Designing a small binder for a helical face of MntR

A water-shy patch surrounded by charges poses an awkward chemical problem: a binder has to cover the patch without stranding the charged groups around it. This site on the transcriptional regulator MntR is such a surface, with a tryptophan and aliphatic side chains lying among acids and bases, mostly on helices. All the structures and outcomes here come from computation, with nothing measured in a lab.

The target sequence: MTEHDTPPTEISPTEQAGRFARAREKQSMAILEDYVEMIGDLIAMHGEARVADIAERMGVAHPTATKAVARLKREGLATSRPYRGVFLTDKGEALANWVRVRHRTVVDLLIAVGVPQETAEADAEGIEHHVSRRTLKAFEAYLTDK

The starting binder, 77 residues long: DNPYFVEVKARKEDGKYYVKVALLDEDTPDVRVLKFEARSLKDIYKKIYNELKREAPDVLEDVFRKVKEQLRRILSQ

Backbone model:
Amino acid sequence: MTEHDTPPTEISPTEQAGRFARAREKQSMAILEDYVEMIGDLIAMHGEARVADIAERMGVAHPTATKAVARLKREGLATSRPYRGVFLTDKGEALANWVRVRHRTVVDLLIAVGVPQETAEADAEGIEHHVSRRTLKAFEAYLTDK
Amino acid sequence: DNPYFVEVKARKEDGKYYVKVALLDEDTPDVRVLKFEARSLKDIYKKIYNELKREAPDVLEDVFRKVKEQLRRILSQ
């Protein structure tokens, strides 16, 4: 019996609601990860991360970036100071570094299977948030074995 | 089966070692940061090991190995 021969299994309302809740959390987490990575990049490149620069590079309106930074502060990932901009906490820096490692692994895997550099970078950005730990470890193992 | 991404930052200043160990659970991207200071590497390793035994007992060996590898690399610079 193949998977397409198996009749659909009815899921409970509670299980179905749980699937949607997990999907919403992944989307919300993906947004957090993008901002944390961007803030870390701006600090590394320019020594500071201003909300206006964050908004510009993220391609969002200034109020949108302001709300995102406020959320990062509530989550303990960032702090800010008047006239000095946004800084990552120790937790925020660790998350940013992990996101960069994940990004590089996904890009390298895509290149290894024949995807051109520019396409691999764009596709990785779109899918990296959904790569499970088990999948990521398999990518790492494949790349190390080459 | 270790779920943790491990990142170590360390410095030596005024005869003391200051070490931060970040544990990121890759399944939930949740981060804990553990901070240590001591005047000797022996004491730093002992403190880290004991705290990791409480925080990540099931994967203690693998996590501690990663911490040692990173700390050695940092301090050899």

The binder faces MntR with three strands and nearby loops. Its F5, L24 and P29 gather around the target's W98. On one side, the binder's K9, K20 and K35 meet the target's acidic E93 and D90, and on the other, its D1, E26 and D27 meet the basic R133 and K137. Each step makes one or more swaps in the binder and is compared with the running best, initially this design.

Step 1. The swap is K to L at position 35, in the third strand, where the lysine forms a salt bridge with the target's D90. The change is predicted to hurt binding badly. No reliable arrangement of the two proteins emerges, so there are no new contacts to inspect. Leucine may be a poor neighbor for an acid, but the lost bridge alone does not establish why the drop is so large.

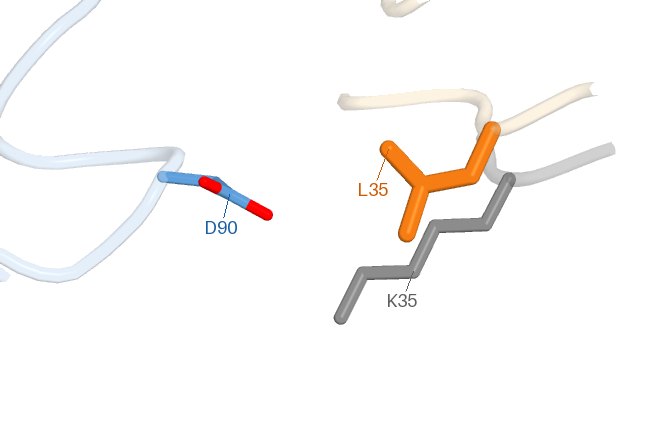
The binder's K35L swap near target D90, with the old side chain in gray, the new one in orange and target residues in blue. Dashes in these pictures mark polar contacts in a single prediction; the text follows the consensus of the predictions, so the two can differ.

Step 2. Three swaps come together: N to D at position 2, L to I at 24, and D to E at 27. In the loops, N2 grazes the target's R133 and D27 forms a salt bridge with it, while second-strand L24 rests against the target's L95 and W98. Honestly, the mutant looks like a step backward in the prediction. D2 makes a backbone hydrogen bond to R133, and I24 keeps W98 but trades L95 for A94. E27 touches R133 without the bridge, which passes to the binder's E26. Altered packing or poorer charge geometry could be responsible.

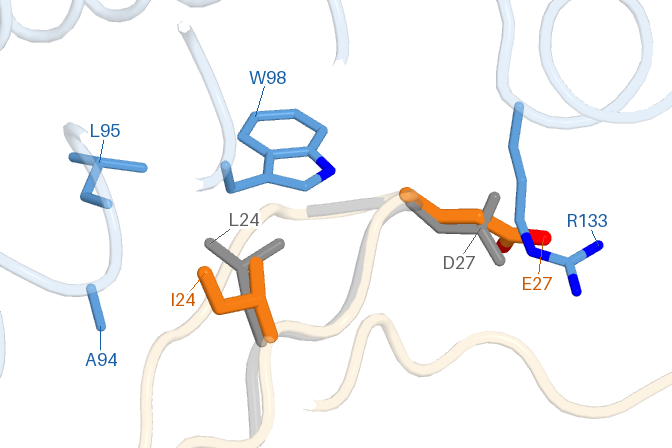
L24I and D27E beside target A94, L95, W98 and R133.

Step 3. The swap is P to R at position 29, a third-strand proline lying against the target's W98. The modelled complex is likely tighter than with the running best, and this variant takes its place. Arginine keeps W98, reaches the target's M29 and forms a salt bridge with its E33, though it also approaches the like-charged R102. The added reach may help, but so may simply removing proline, which lacks the backbone NH that strands use for pairing.

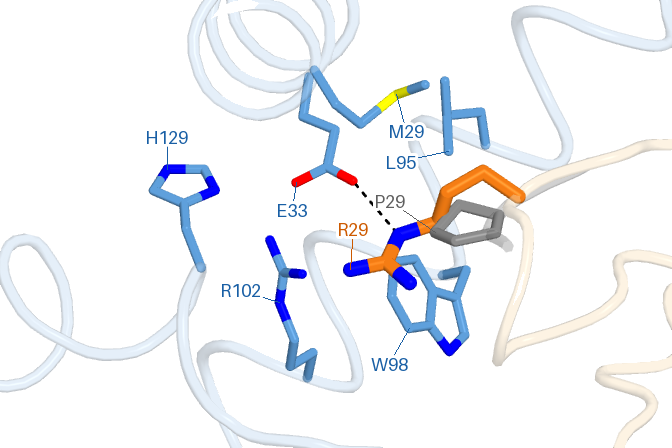
P29R among target M29, E33, L95, W98, R102 and H129.

Step 4. Next is L to I at position 41, in the binder's first helix, where leucine has no lasting contact with MntR. The model expects binding to hold, and the running best stays. Isoleucine makes no lasting contact either, so this exchange of similar hydrophobic side chains probably goes unnoticed at the interface.

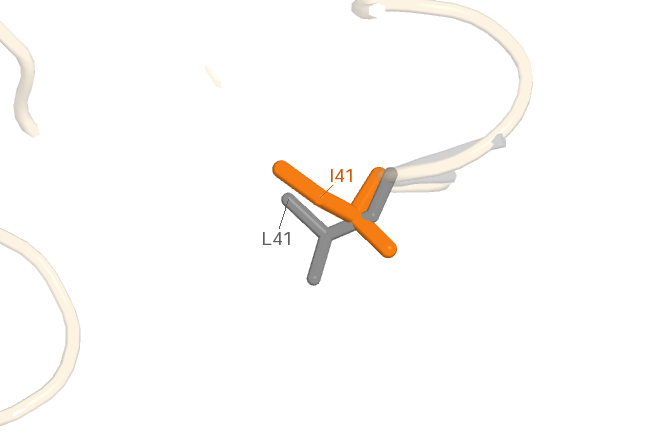
L41I, with no target residue near enough to draw.

Step 5. In the same helix comes E to R at position 51, another residue without a steady partner on the target. In terms of predicted binding, the swap leaves the binder on par with the running best, and it is not kept. R51 also stays clear of MntR, which probably explains why a full charge reversal matters so little.

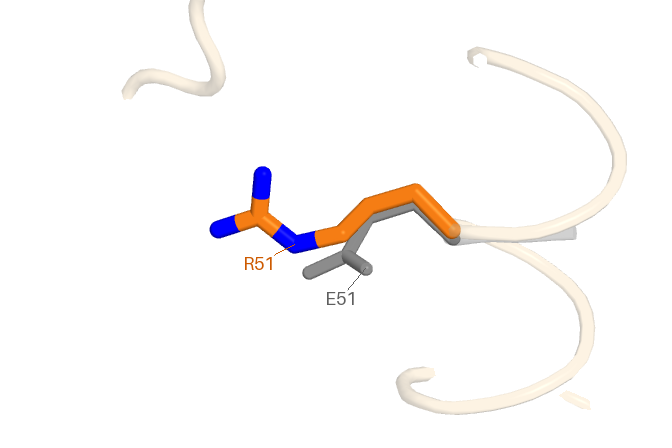
E51R, with no target residue within drawing range.

Step 6. This step combines F to G at position 5, E to D at 7, and K to R at 35. In the first strand, F5 lies against the target's N97, W98 and V101, and E7 touches and hydrogen-bonds to N97. K35 now only skims the target's D90. The combination is predicted to hurt binding. D7 keeps the hydrogen bond and R35 bridges to D90, but G5 loses its hold on the target and the binder's P3 leaves R133. Removing the ring is the leading suspect, since glycine offers no hydrophobic cover, though the swaps are not separated.

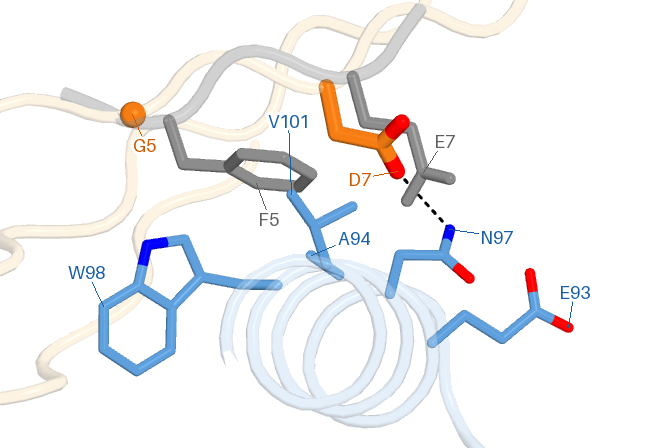
E7D and F5G facing target E93, A94, N97, W98 and V101.

Step 7. The swap is K to I at position 20, where a second-strand lysine leans on the target's D90 and forms a salt bridge with it. Honestly, the modelled mutant looks like a wash, and lysine stays. Isoleucine still touches D90 but cannot pair with its charge. The bridge may be worth little, as is common where water competes for both partners.

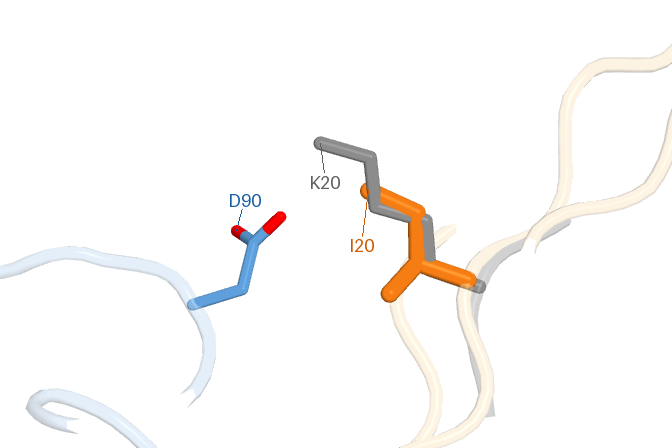
K20I next to target D90.

Step 8. Here it is E to Q at position 26. This loop glutamate hydrogen-bonds to the target's W98 and nestles against both W98 and R133. The predicted complex is likely no different in strength from the running best, which stands. Glutamine reproduces these contacts, suggesting that shape and hydrogen bonding count for more here than negative charge.

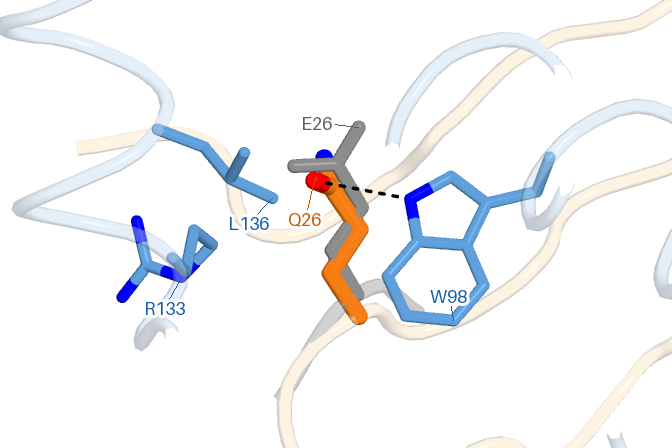
E26Q alongside target W98, R133 and L136.

Step 9. The swaps are L to A at position 24, R to E at 29, and V to Y at 33. L24 covers the target's L95 and W98, R29 touches its M29 and W98 and bridges to its E33, and third-strand V33 sits against its D90 and K91. The model expects binding to fall sharply. It finds no convincing way to dock the variant. Shrinking the leucine, putting an acid near the target's E33 and crowding in a tyrosine are all plausible causes.

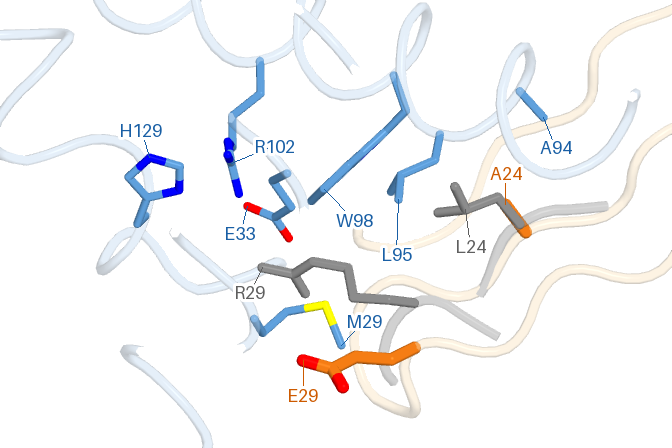
R29E and L24A laid onto the earlier design's pose, near target M29, E33, A94, L95, W98, R102 and H129.

Step 10. Now come E to Q at position 7, L to K at 24, and D to W at 27. The old residues supply, respectively, a hydrogen bond to the target's N97, cover for L95 and W98, and a salt bridge to R133. In terms of predicted binding, this binder is far inferior to the running best. Its placement on MntR is too uncertain to read contacts from. A charge forced onto a hydrophobic patch could be costly, as could replacing the small acid with a bulky ring.

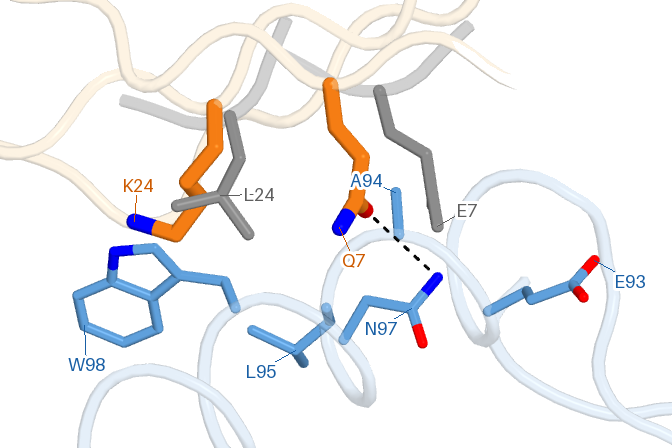
E7Q and L24K with target E93, A94, L95, N97 and W98.

Step 11. This step joins E to H at position 7, V to I at 31, and K to A at 35. E7 hydrogen-bonds to the target's N97, third-strand V31 touches K91, and K35 just brushes D90. The combination is predicted to help binding and becomes the running best. H7 keeps the N97 bond and adds contact with A94, I31 stays against K91, and A35 has no steady partner. The binder's E26 loses its hydrogen bond to W98. Histidine's broader contact may contribute, but no swap can be credited alone. Lysine at 35 appears dispensable here, so step 1 probably reflects more than a missing charge.

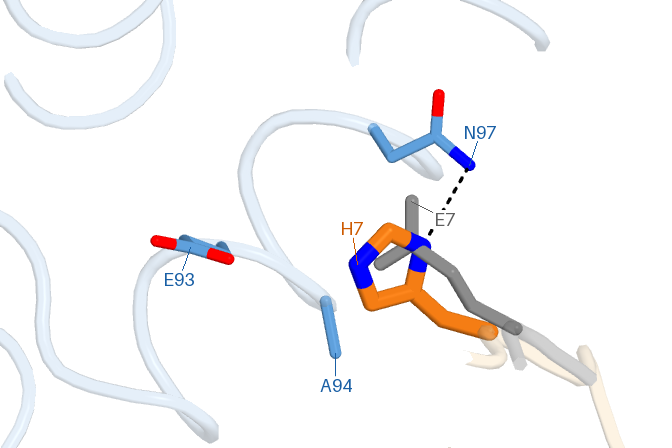
E7H beside target E93, A94 and N97.

Step 12. The swaps are N to P at position 2, F to M at 5, and R to Y at 29. N2 grazes the target's R133 and K137, F5 spans N97, W98 and V101, and R29 touches the target's M29 and W98 while bridging to E33. Honestly, the prediction makes this mutant look like a big step backward. P2 gains a backbone hydrogen bond to R133, but methionine at 5 holds only W98, and Y29 keeps the packing without the bridge. The binder's D1 also loses its bridge to R133, and H7 its bond to N97. These scattered losses suggest that the whole first strand sits less well.

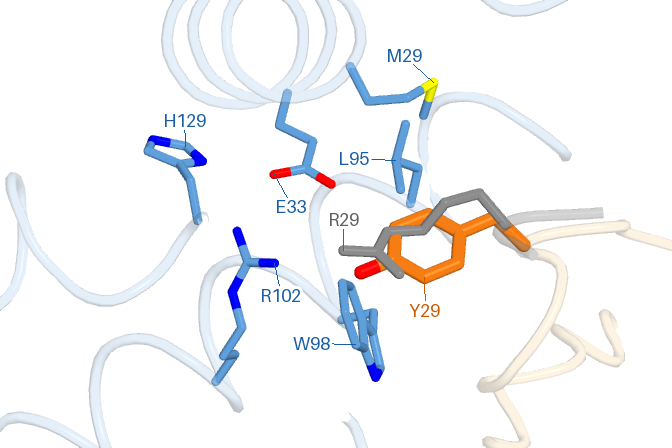
R29Y among target M29, E33, L95, W98, R102 and H129.

Step 13. E to Q at position 26 returns in the updated binder, where the glutamate touches the target's W98 and R133 and forms a salt bridge with K137. The computed complex is likely no tighter or looser than with the running best, so glutamate remains. Glutamine gives up the bridge and gains a hydrogen bond to W98, apparently an even trade.

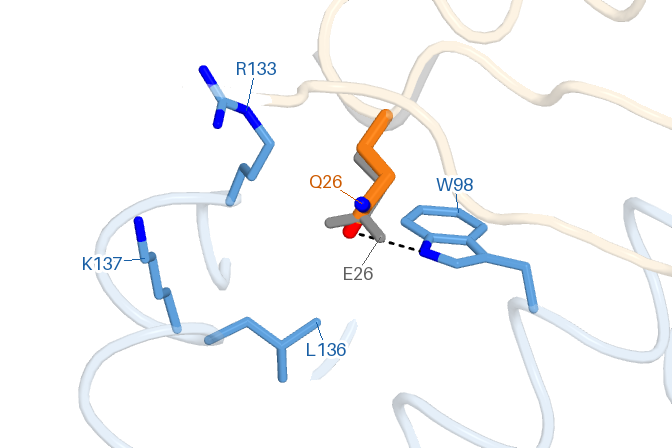
E26Q near target W98, R133, L136 and K137.

Step 14. The swap is R to M at position 29, removing the arginine that touches the target's M29 and W98 and sits between its E33 and R102. The model expects binding to hold, and arginine stays. Methionine contacts only W98, while the binder's E26 regains its bond to W98 and P3 slips off R133. Losing attraction to E33 may be offset by losing repulsion from R102. Either way, the gain in step 3 does not seem to require a positive charge.

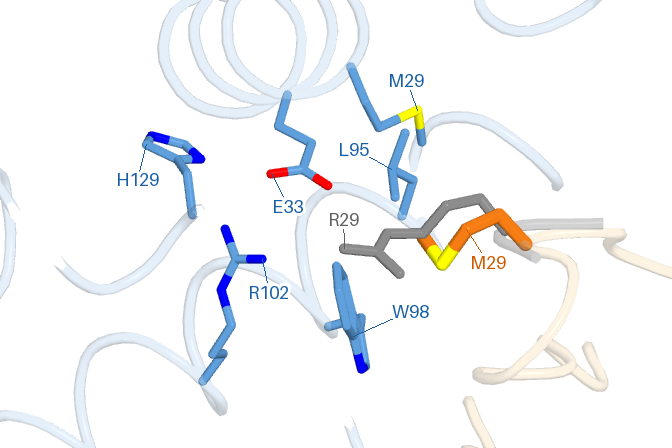
R29M facing target M29, E33, L95, W98, R102 and H129.

Step 15. The swaps are K to R at position 9, K to V at 20, and E to L at 26. First-strand K9 touches the target's E93 and bridges to both E93 and D90, K20 bridges to D90, and E26 to K137. For binding MntR, the variant is predicted to be inferior to the running best. R9 keeps its bridges but no longer packs against E93. V20 and L26 retain their packing without bridges, and the binder's D27 loses its snug fit against R133. Charges that are individually dispensable may matter together, or leucine may disturb the loop.

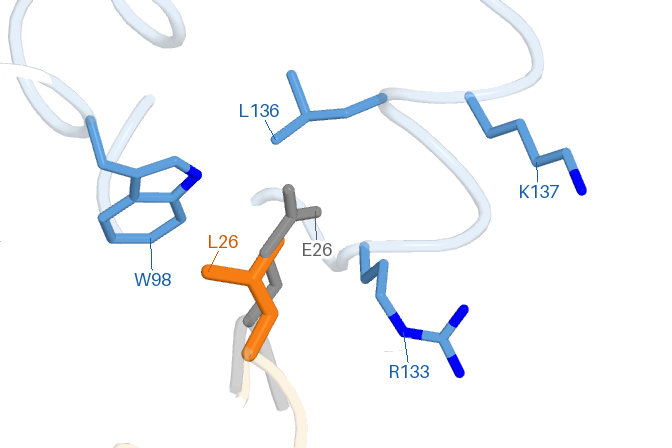
E26L with target W98, R133, L136 and K137.

Step 16. This step combines H to Y at position 7, E to Q at 26, and R to G at 29. H7 contacts the target's A94 and N97, E26 bridges to K137, and R29 reaches the target's M29, E33 and W98. The change is predicted to be neutral for binding and is not kept. Y7 spreads across E93, A94 and N97, now hydrogen-bonding to E93. Q26 still touches W98 and R133, while G29 has no lasting contact. Tyrosine may compensate for the missing arginine, or position 29 may benefit mainly from not being proline.

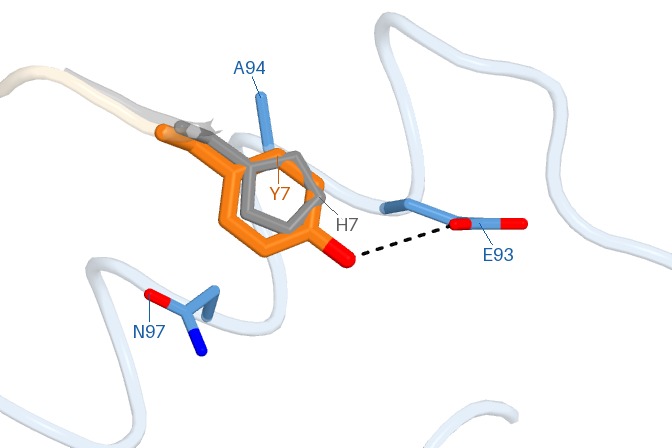
H7Y against target E93, A94 and N97.

Step 17. The swap is F to Y at position 5, whose ring lies across the target's N97, W98 and V101. Honestly, the mutant looks like a wash in the model, and phenylalanine stays. Tyrosine touches the same residues, suggesting that the ring does the work and the hydroxyl adds little.

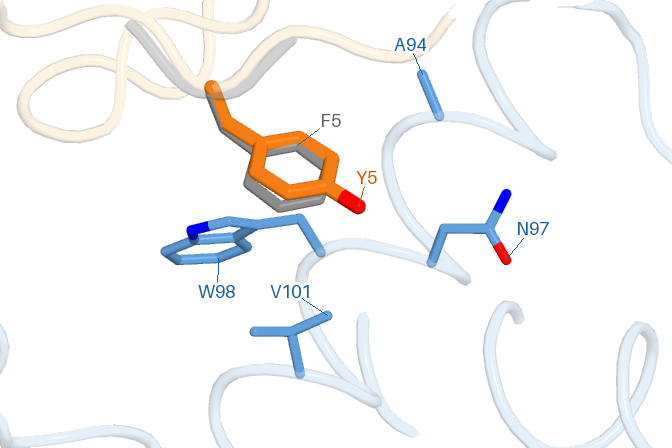
F5Y beside target A94, N97, W98 and V101.

The overall best is the design from step 11, carrying P to R at position 29, E to H at 7, V to I at 31 and K to A at 35. It is predicted to bind far better than the start, with a confidently modelled interface.

The final sequence: DNPYFVHVKARKEDGKYYVKVALLDEDTRDIRVLAFEARSLKDIYKKIYNELKREAPDVLEDVFRKVKEQLRRILSQ

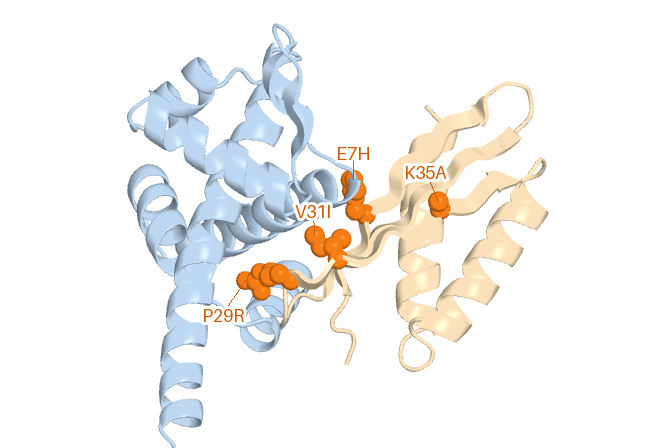
The whole final complex, with the target in pale blue, the binder in pale orange and side chains that differ from the start as orange spheres.

So what does MntR want? The predictions favor hydrophobic cover around its W98, with an aromatic ring at binder position 5 and leucine at 24. Every variant that removes the ring or the leucine fares worse, though always alongside other swaps. At 7, the favored design has a hydrogen-bonding ring that reaches the target's A94 and N97. At 29, arginine beats proline and methionine does about as well. The aliphatic binder residues I31 and V33 rest against the target's K91 and D90, respectively.

Around this center, the predictions favor complementary charges: the binder's D1 and D27 toward the target's R133, and its K9 toward D90 and E93. Position 20 accepts lysine or isoleucine, and 26 accepts glutamate or glutamine, while the swaps at 41 and 51 offer nothing. The models argue against proline at 29 and leucine at 35 and, more tentatively, against a tiny or charged side chain at 24, an acid at 29, or removing several of the surrounding salt bridges at once.